This site asks a binder to satisfy several kinds of chemistry at once. The target, a winged helix-turn-helix transcriptional regulator from Nitrosocosmicus, presents a strand edge with backbone groups available for hydrogen bonding, beside a greasy helical surface fringed with charges. Covering the hydrophobic parts risks burying polar groups without partners.

Target sequence: MNDRQPPPPSSSSSSPSPDPENILAILSDKPSLAILKLLDRKEYSIQQIASNLNLPVSSTYRKVNKLEHLHILKKAKIVRKDDGTDESFYTSRIDEIQISFKNNKMTCRVKNKEYSPDRIVRLWQGFK

Starting minibinder, 83 residues: NEEEEKIKEIAKEFLEKVKKIADNLEPFIKLYEILMSFPELSLEFKKEFLEGLVEKYKKGEAKVEIDEDGDVEILIYIKESEQ

Predicted structure:
Amino acid sequence: MNDRQPPPPSSSSSSPSPDPENILAILSDKPSLAILKLLDRKEYSIQQIASNLNLPVSSTYRKVNKLEHLHILKKAKIVRKDDGTDESFYTSRIDEIQISFKNNKMTCRVKNKEYSPDRIVRLWQGFK
Amino acid sequence: NEEEEKIKEIAKEFLEKVKKIADNLEPFIKLYEILMSFPELSLEFKKEFLEGLVEKYKKGEAKVEIDEDGDVEILIYIKESEQ
């Protein structure tokens, strides 16, 4: 007998916290990681990202949108072009990804470059 | 079985690479064990993650530690591509 229950509503938005599976996928995807490194303290549009990394524009667009949705990238500015269209420029929100495995659960935290270096040193040194 | 042999092969390759570059293997051994316990992730995905982690660690772009509670932490530093 076929169960024909409707699917859950598709209106739910993505979680604001990073899903560990999504973070691991980014870290294993060389183009996505290259985008993150390129945008370290830099602001580029989709076209500039694609040009700098020699990537297809459509693929770059999808990856940048996914990274923004995960709160790893942000729009730094929006520029109105002479032809009346808008061009968004993106930058990285993060300096560091921390992955923790506790209680059989994987959690992820991200850190902006503007955070104190002392936090990184304590994590590395085990809180002396 | 075939999956068990793939798991053993992944472990062997990962730990042999880490042994060459890390002073303390304990965090990496724990990481491997925990990562393999996550059934939601495919073996291919776990293998690629571990290989990428080794490469980042070699470049000084990642650290793997055991915290005060005995849990594994991975720190990945996002840096501009430079040489």

The binder's second strand pairs with target residues Asp95 to Phe101, while its second and third helices cover the neighbouring hydrophobic surface. All structures and changes in binding here are computed, and none was checked by experiment. Each design modifies the binder that ranks best so far, called the baseline.

## Design 1: Phe38 and Phe45

Phe38→Val/Phe45→Asn underperforms in silico. In the baseline, loop residue Phe38 rests against target Phe101, Lys105 and Met106, and Phe45 in helix 3 covers target Leu24 and Ala25. The variant has no reliable pose. Lost hydrophobic coverage is a plausible cause, but neither substitution can be blamed individually.

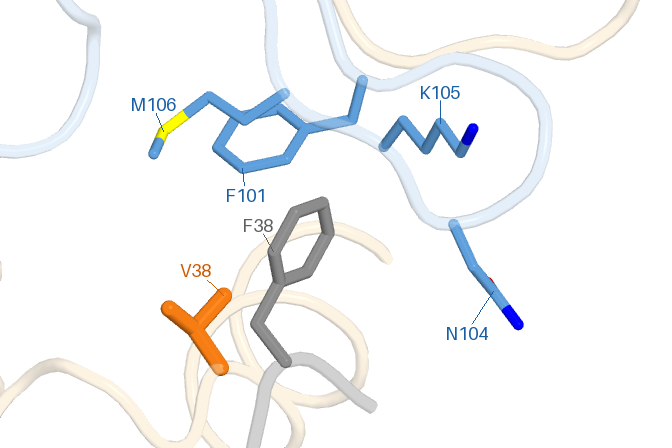
Phe38→Val near target Phe101, Asn104, Lys105 and Met106, with the old side chain gray, the new one orange and target residues blue. The close-ups each come from a single predicted structure, whose polar contacts are dashed; the text counts only contacts that most of the models share.

## Design 2: Leu41

With Leu41→Ile, the modelled interface deteriorates. This loop leucine lies against target Glu21, and the isoleucine variant cannot be placed with confidence. The two are similarly hydrophobic, so branching nearer the backbone may be what fits poorly.

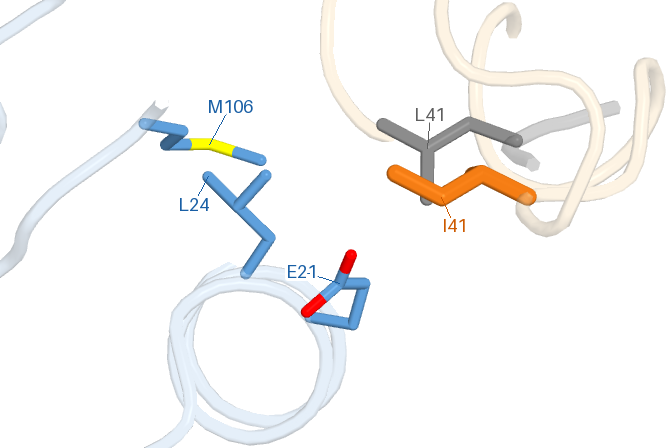
Leu41→Ile beside target Glu21, Leu24 and Met106.

## Design 3: Ile78

Ile78→Phe comes out ahead in the prediction and becomes the baseline. Just past strand 2, isoleucine touches target Leu36, Ile94 and Asp95. Phenylalanine keeps these contacts and the backbone hydrogen bond to Asp95, and also reaches target Leu33 and Ile97. The ring probably fills a hydrophobic recess more completely.

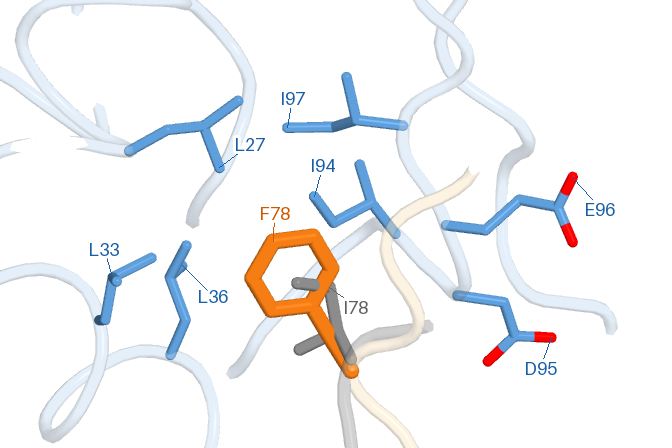
Ile78→Phe among target Leu27, Leu33, Leu36 and Ile94 to Ile97.

## Design 4: Phe49

Phe49→Val ranks far worse. From helix 3, the ring presses against target Leu24 and Leu27, whereas valine yields no dependable model of the complex. It is presumably too short to cover those leucines.

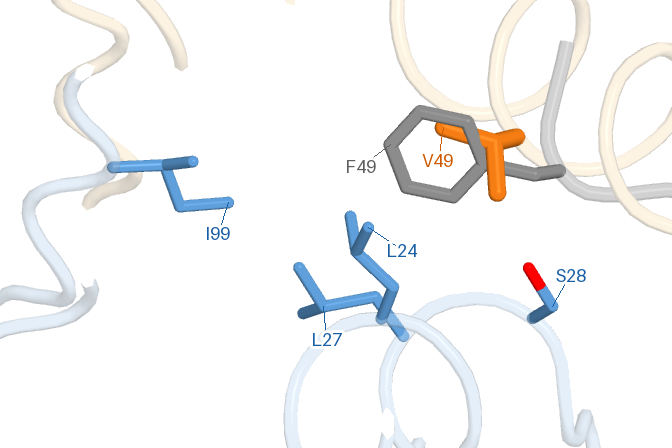
Phe49→Val facing target Leu24, Leu27, Ser28 and Ile99.

## Design 5: Leu75 and Lys79

Leu75→Thr/Lys79→Arg outperforms the baseline in silico, and both are kept. On strand 2, position 75 shifts its contact from target Gln98 to Glu96. In the following loop, lysine merely touches target Asp95, while arginine forms salt bridges with it and target Asp118. Binder Glu73 also gains a hydrogen bond to target Ser100. Threonine suits strands and arginine suits acidic patches, so either could contribute.

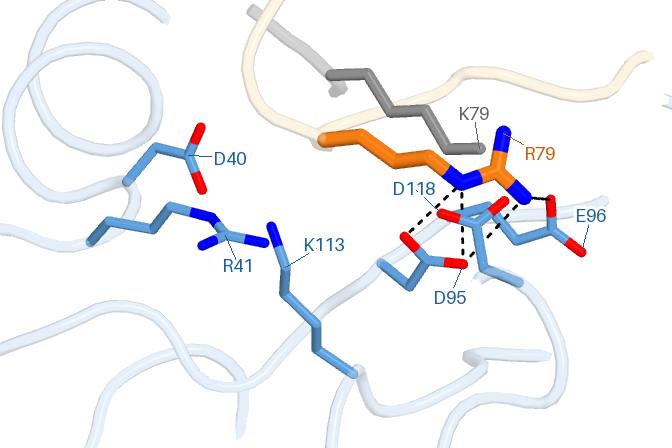
Lys79→Arg with target Asp40, Arg41, Asp95, Glu96, Lys113 and Asp118.

## Design 6: Asp71

Asp71→Asn leaves the ranking about level and is not kept. This strand 2 residue loses its salt bridge to target Lys102 but still lies against that side chain. The charge pair seems to add little, perhaps because water competes for it.

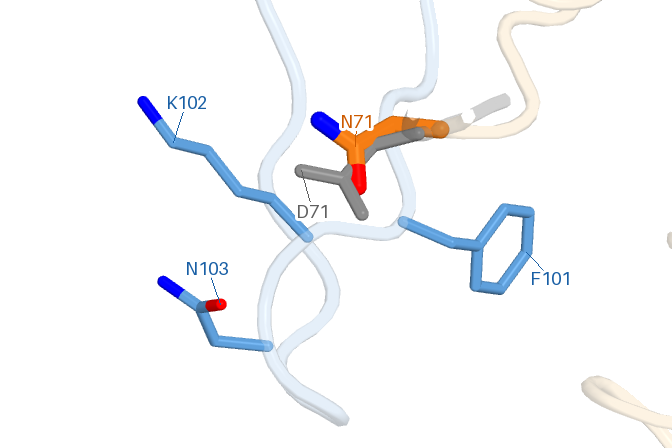
Asp71→Asn next to target Phe101, Lys102 and Asn103.

## Design 7: Lys56 and Val72

Lys56→Met/Val72→Asp falls far behind in the prediction. Lys56 in helix 3 touches target Leu33, while Val72 in strand 2 both contacts target Phe101 and hydrogen-bonds to its backbone. No trustworthy pose emerges for the variant. Aspartate is the likelier culprit, since it favors strands poorly and puts charge beside a hydrophobic ring, but it is not tested alone.

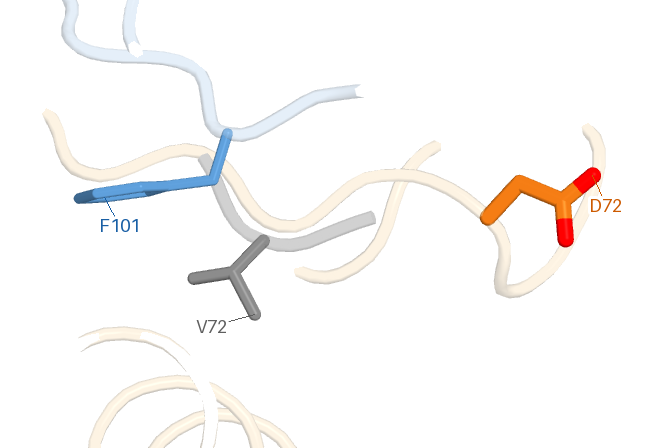
Val72→Asp beside target Phe101, with the variant superimposed on the earlier design's pose.

## Design 8: Phe49

The binder ranks worse with Phe49→Ile. In this baseline the ring spans target Leu24, Leu27 and Ile99, but isoleucine reaches only Leu24. Together with the valine result, this suggests that the position needs reach as well as hydrophobicity.

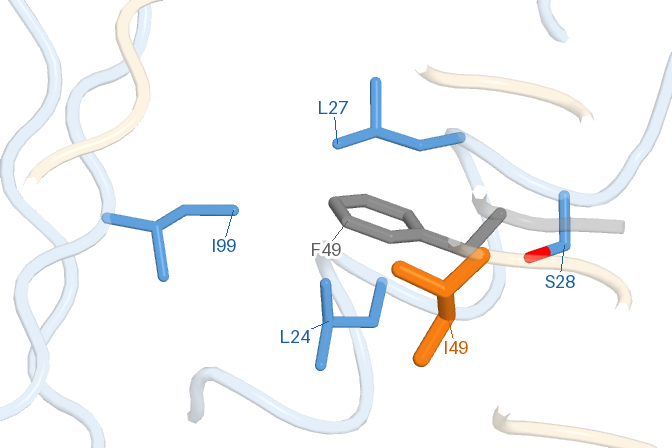
Phe49→Ile facing target Leu24, Leu27, Ser28 and Ile99.

## Design 9: Glu73 and Thr75

Glu73→Gln/Thr75→Met makes little difference in silico, so the baseline stays. Glutamine preserves glutamate's hydrogen bonds to target Gln98 and Ser100, which need no charge. Methionine contacts target Gln98 in place of Glu96. Both strand positions appear tolerant, although opposing effects could cancel.

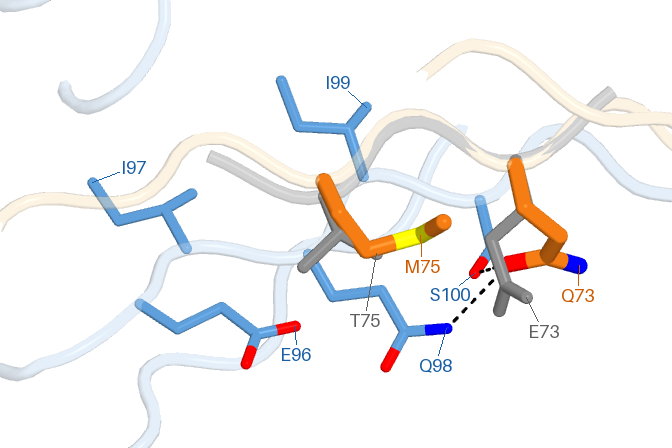
Glu73→Gln/Thr75→Met along target Glu96 to Ser100.

## Design 10: Phe45

With Phe45→Val, the modelled interface improves, giving a new baseline. The ring's contacts with target Leu24, Ala25 and Ser28 give way to a backbone hydrogen bond to Ser28, which binder Glu48 now also touches. Meanwhile, binder Glu40 approaches the like-charged target Glu21. These contacts do not clearly explain the gain, though a smaller side chain may let helix 3 sit more comfortably.

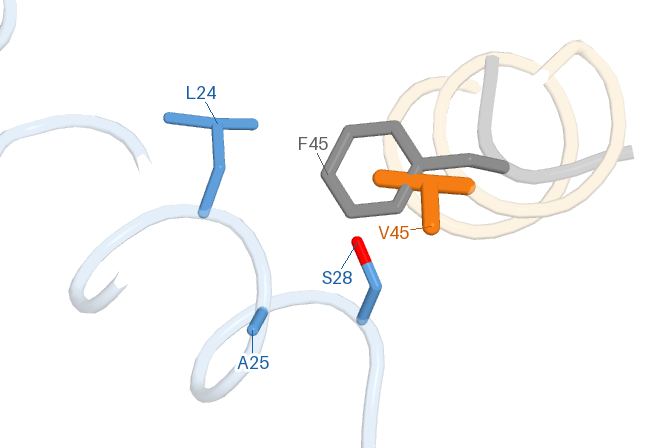
Phe45→Val opposite target Leu24, Ala25 and Ser28.

## Design 11: Phe49 and Thr75

Phe49→Gln/Thr75→Leu underperforms by a large margin in silico. Glutamine keeps target Leu24 and hydrogen-bonds to target Ser28, but abandons Leu27 and Ile99. Leu75 moves from target Glu96 to Gln98. Binder Val45 and Glu48 lose their Ser28 contacts, and new salt bridges to target Lys37 and Lys42 do not compensate. The earlier Phe49 variants make loss of the ring the leading suspect, though the leucine may contribute.

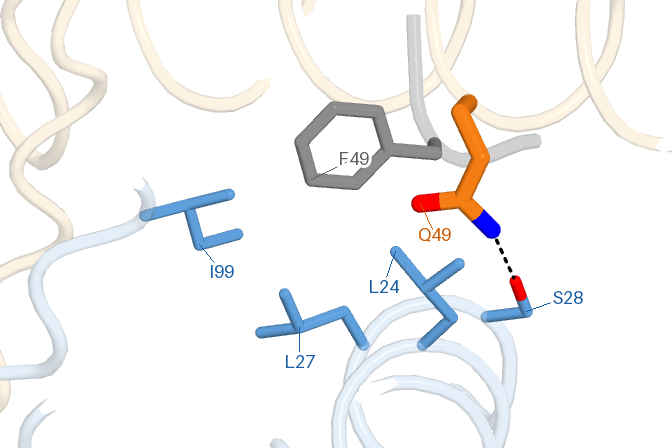
Phe49→Gln facing target Leu24, Leu27, Ser28 and Ile99.

## Design 12: Glu73

Glu73→Thr ranks about the same and is set aside. Glutamate only grazes the target strand in this baseline. Threonine contacts target Gln98 and hydrogen-bonds to Ser100, while binder Thr75 gains a hydrogen bond to Gln98. Such bonds may simply replace ones to water.

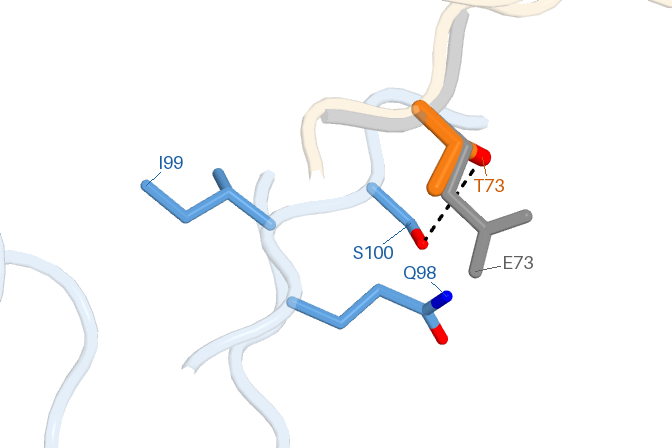
Glu73→Thr across from target Gln98, Ile99 and Ser100.

## Design 13: Leu35 and Asp71

Leu35→Tyr/Asp71→Glu comes out behind in the prediction. In helix 2, tyrosine leans on target Phe101, which leucine only brushes. Glu71 keeps target Lys102 but loses aspartate's contact with Phe101. Other contacts appear, including a salt bridge from binder Glu61 to target Lys37, so the decline has no obvious explanation and cannot be assigned to either substitution.

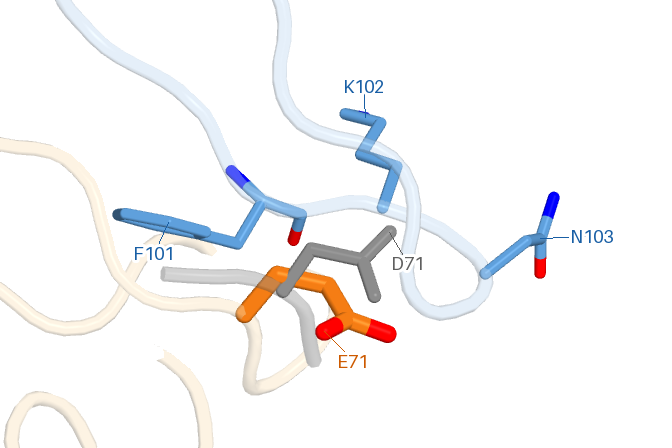
Asp71→Glu next to target Phe101, Lys102 and Asn103.

## Design 14: Ile74 and Arg79

The modelled interface holds about steady with Ile74→Val/Arg79→Lys, and neither is adopted. Valine keeps the backbone hydrogen bond from strand 2 to target Ile99 but no longer reaches target Phe101. Arginine makes only marginal contact in this baseline, and lysine touches target Asp95 while nearing the like-charged target Arg41. Arginine itself therefore looks dispensable here.

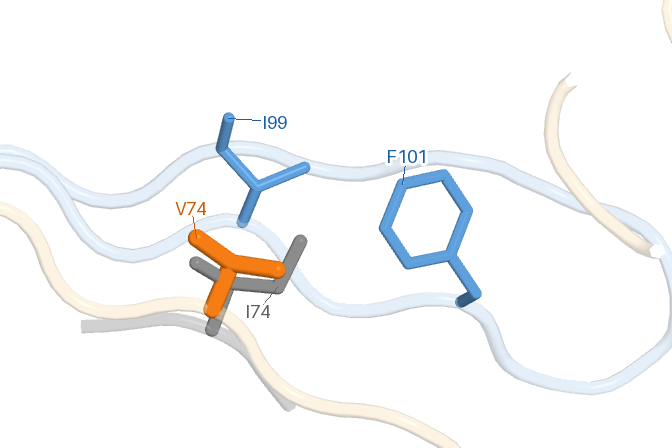
Ile74→Val near target Ile99 and Phe101.

## Design 15: Glu48 and Asp71

Glu48→Gly/Asp71→Asn ranks better, and both carry forward. Glycine in helix 3 largely gives up glutamate's contact with target Ser28, and Asn71 keeps target Lys102 while losing Phe101. Val45 exchanges its hydrogen bond to Ser28 for contact with target Leu24, and binder Leu41 and Phe78 meet target Glu21 and Leu33, respectively. Removing bulk may let the helix settle better. Asp71→Asn alone was neutral, which hints at the glycine, but that was on an earlier baseline.

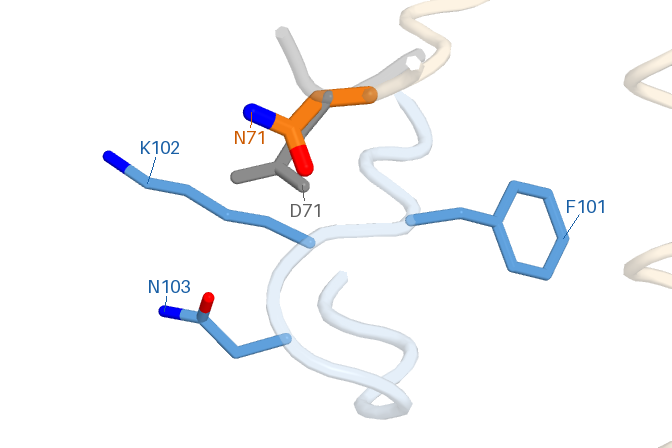
Asp71→Asn next to target Phe101, Lys102 and Asn103.

## Design 16: Ile74

Ile74→Val neither gains nor loses appreciably in silico and is not kept. The backbone hydrogen bond to target Ile99 persists. Binder Leu35 and Glu73 pick up target Phe101 and Ser100, respectively, while Leu41 loses target Glu21. Either branched side chain seems able to support the strand pairing.

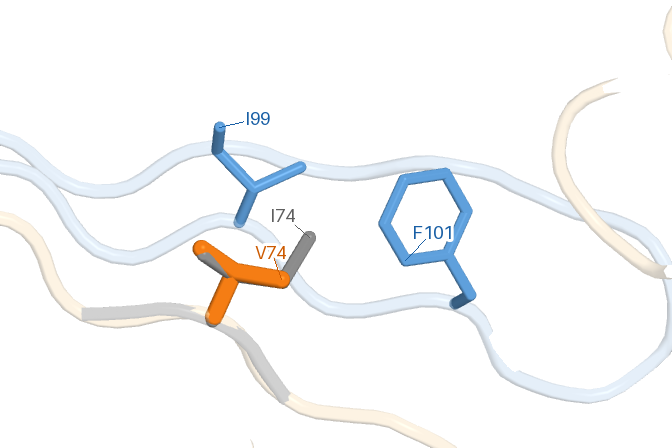
Ile74→Val near target Ile99 and Phe101.

## What the target wants

The best binder overall is design 15, which carries Phe45→Val/Glu48→Gly/Asp71→Asn/Leu75→Thr/Ile78→Phe/Lys79→Arg. It ranks far better than the start and has a confidently predicted interface.

Final sequence: NEEEEKIKEIAKEFLEKVKKIADNLEPFIKLYEILMSFPELSLEVKKGFLEGLVEKYKKGEAKVEIDEDGNVEITIYFRESEQ

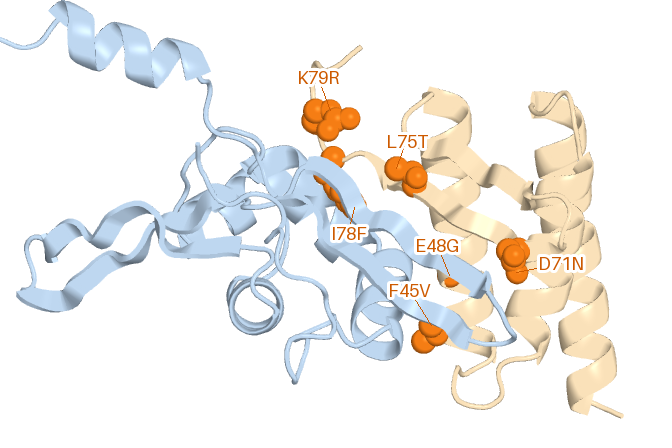
The whole final complex, with the target pale blue, the binder pale orange and side chains that differ from the start as orange spheres.

The predictions favor a paired strand flanked by well-fitted hydrophobic side chains. Binder Val72, Ile74, Ile76 and Phe78 hydrogen-bond through their backbones to target Phe101, Ile99, Ile97 and Asp95, respectively. Phenylalanine is the preferred residue among those tried at binder position 49, over target Leu24, Leu27 and Ile99, and at 78, against target Leu33, Leu36, Ile94 and Ile97. Binder Leu31, Ile34 and Phe38 surround target Phe101, although none is varied alone.

Bulk is not favored everywhere: valine ranks above phenylalanine at binder position 45, and glycine at 48 is part of an improved pair. Positions 71 and 73 accept various polar residues, 74 takes isoleucine or valine, and 79 appears to take either arginine or lysine. Extra hydrogen bonds or salt bridges at the rim do not reliably help. The predictions argue against shrinking Phe49 or replacing Leu41 with isoleucine and, less certainly, against making position 49 polar or putting a charge at 72.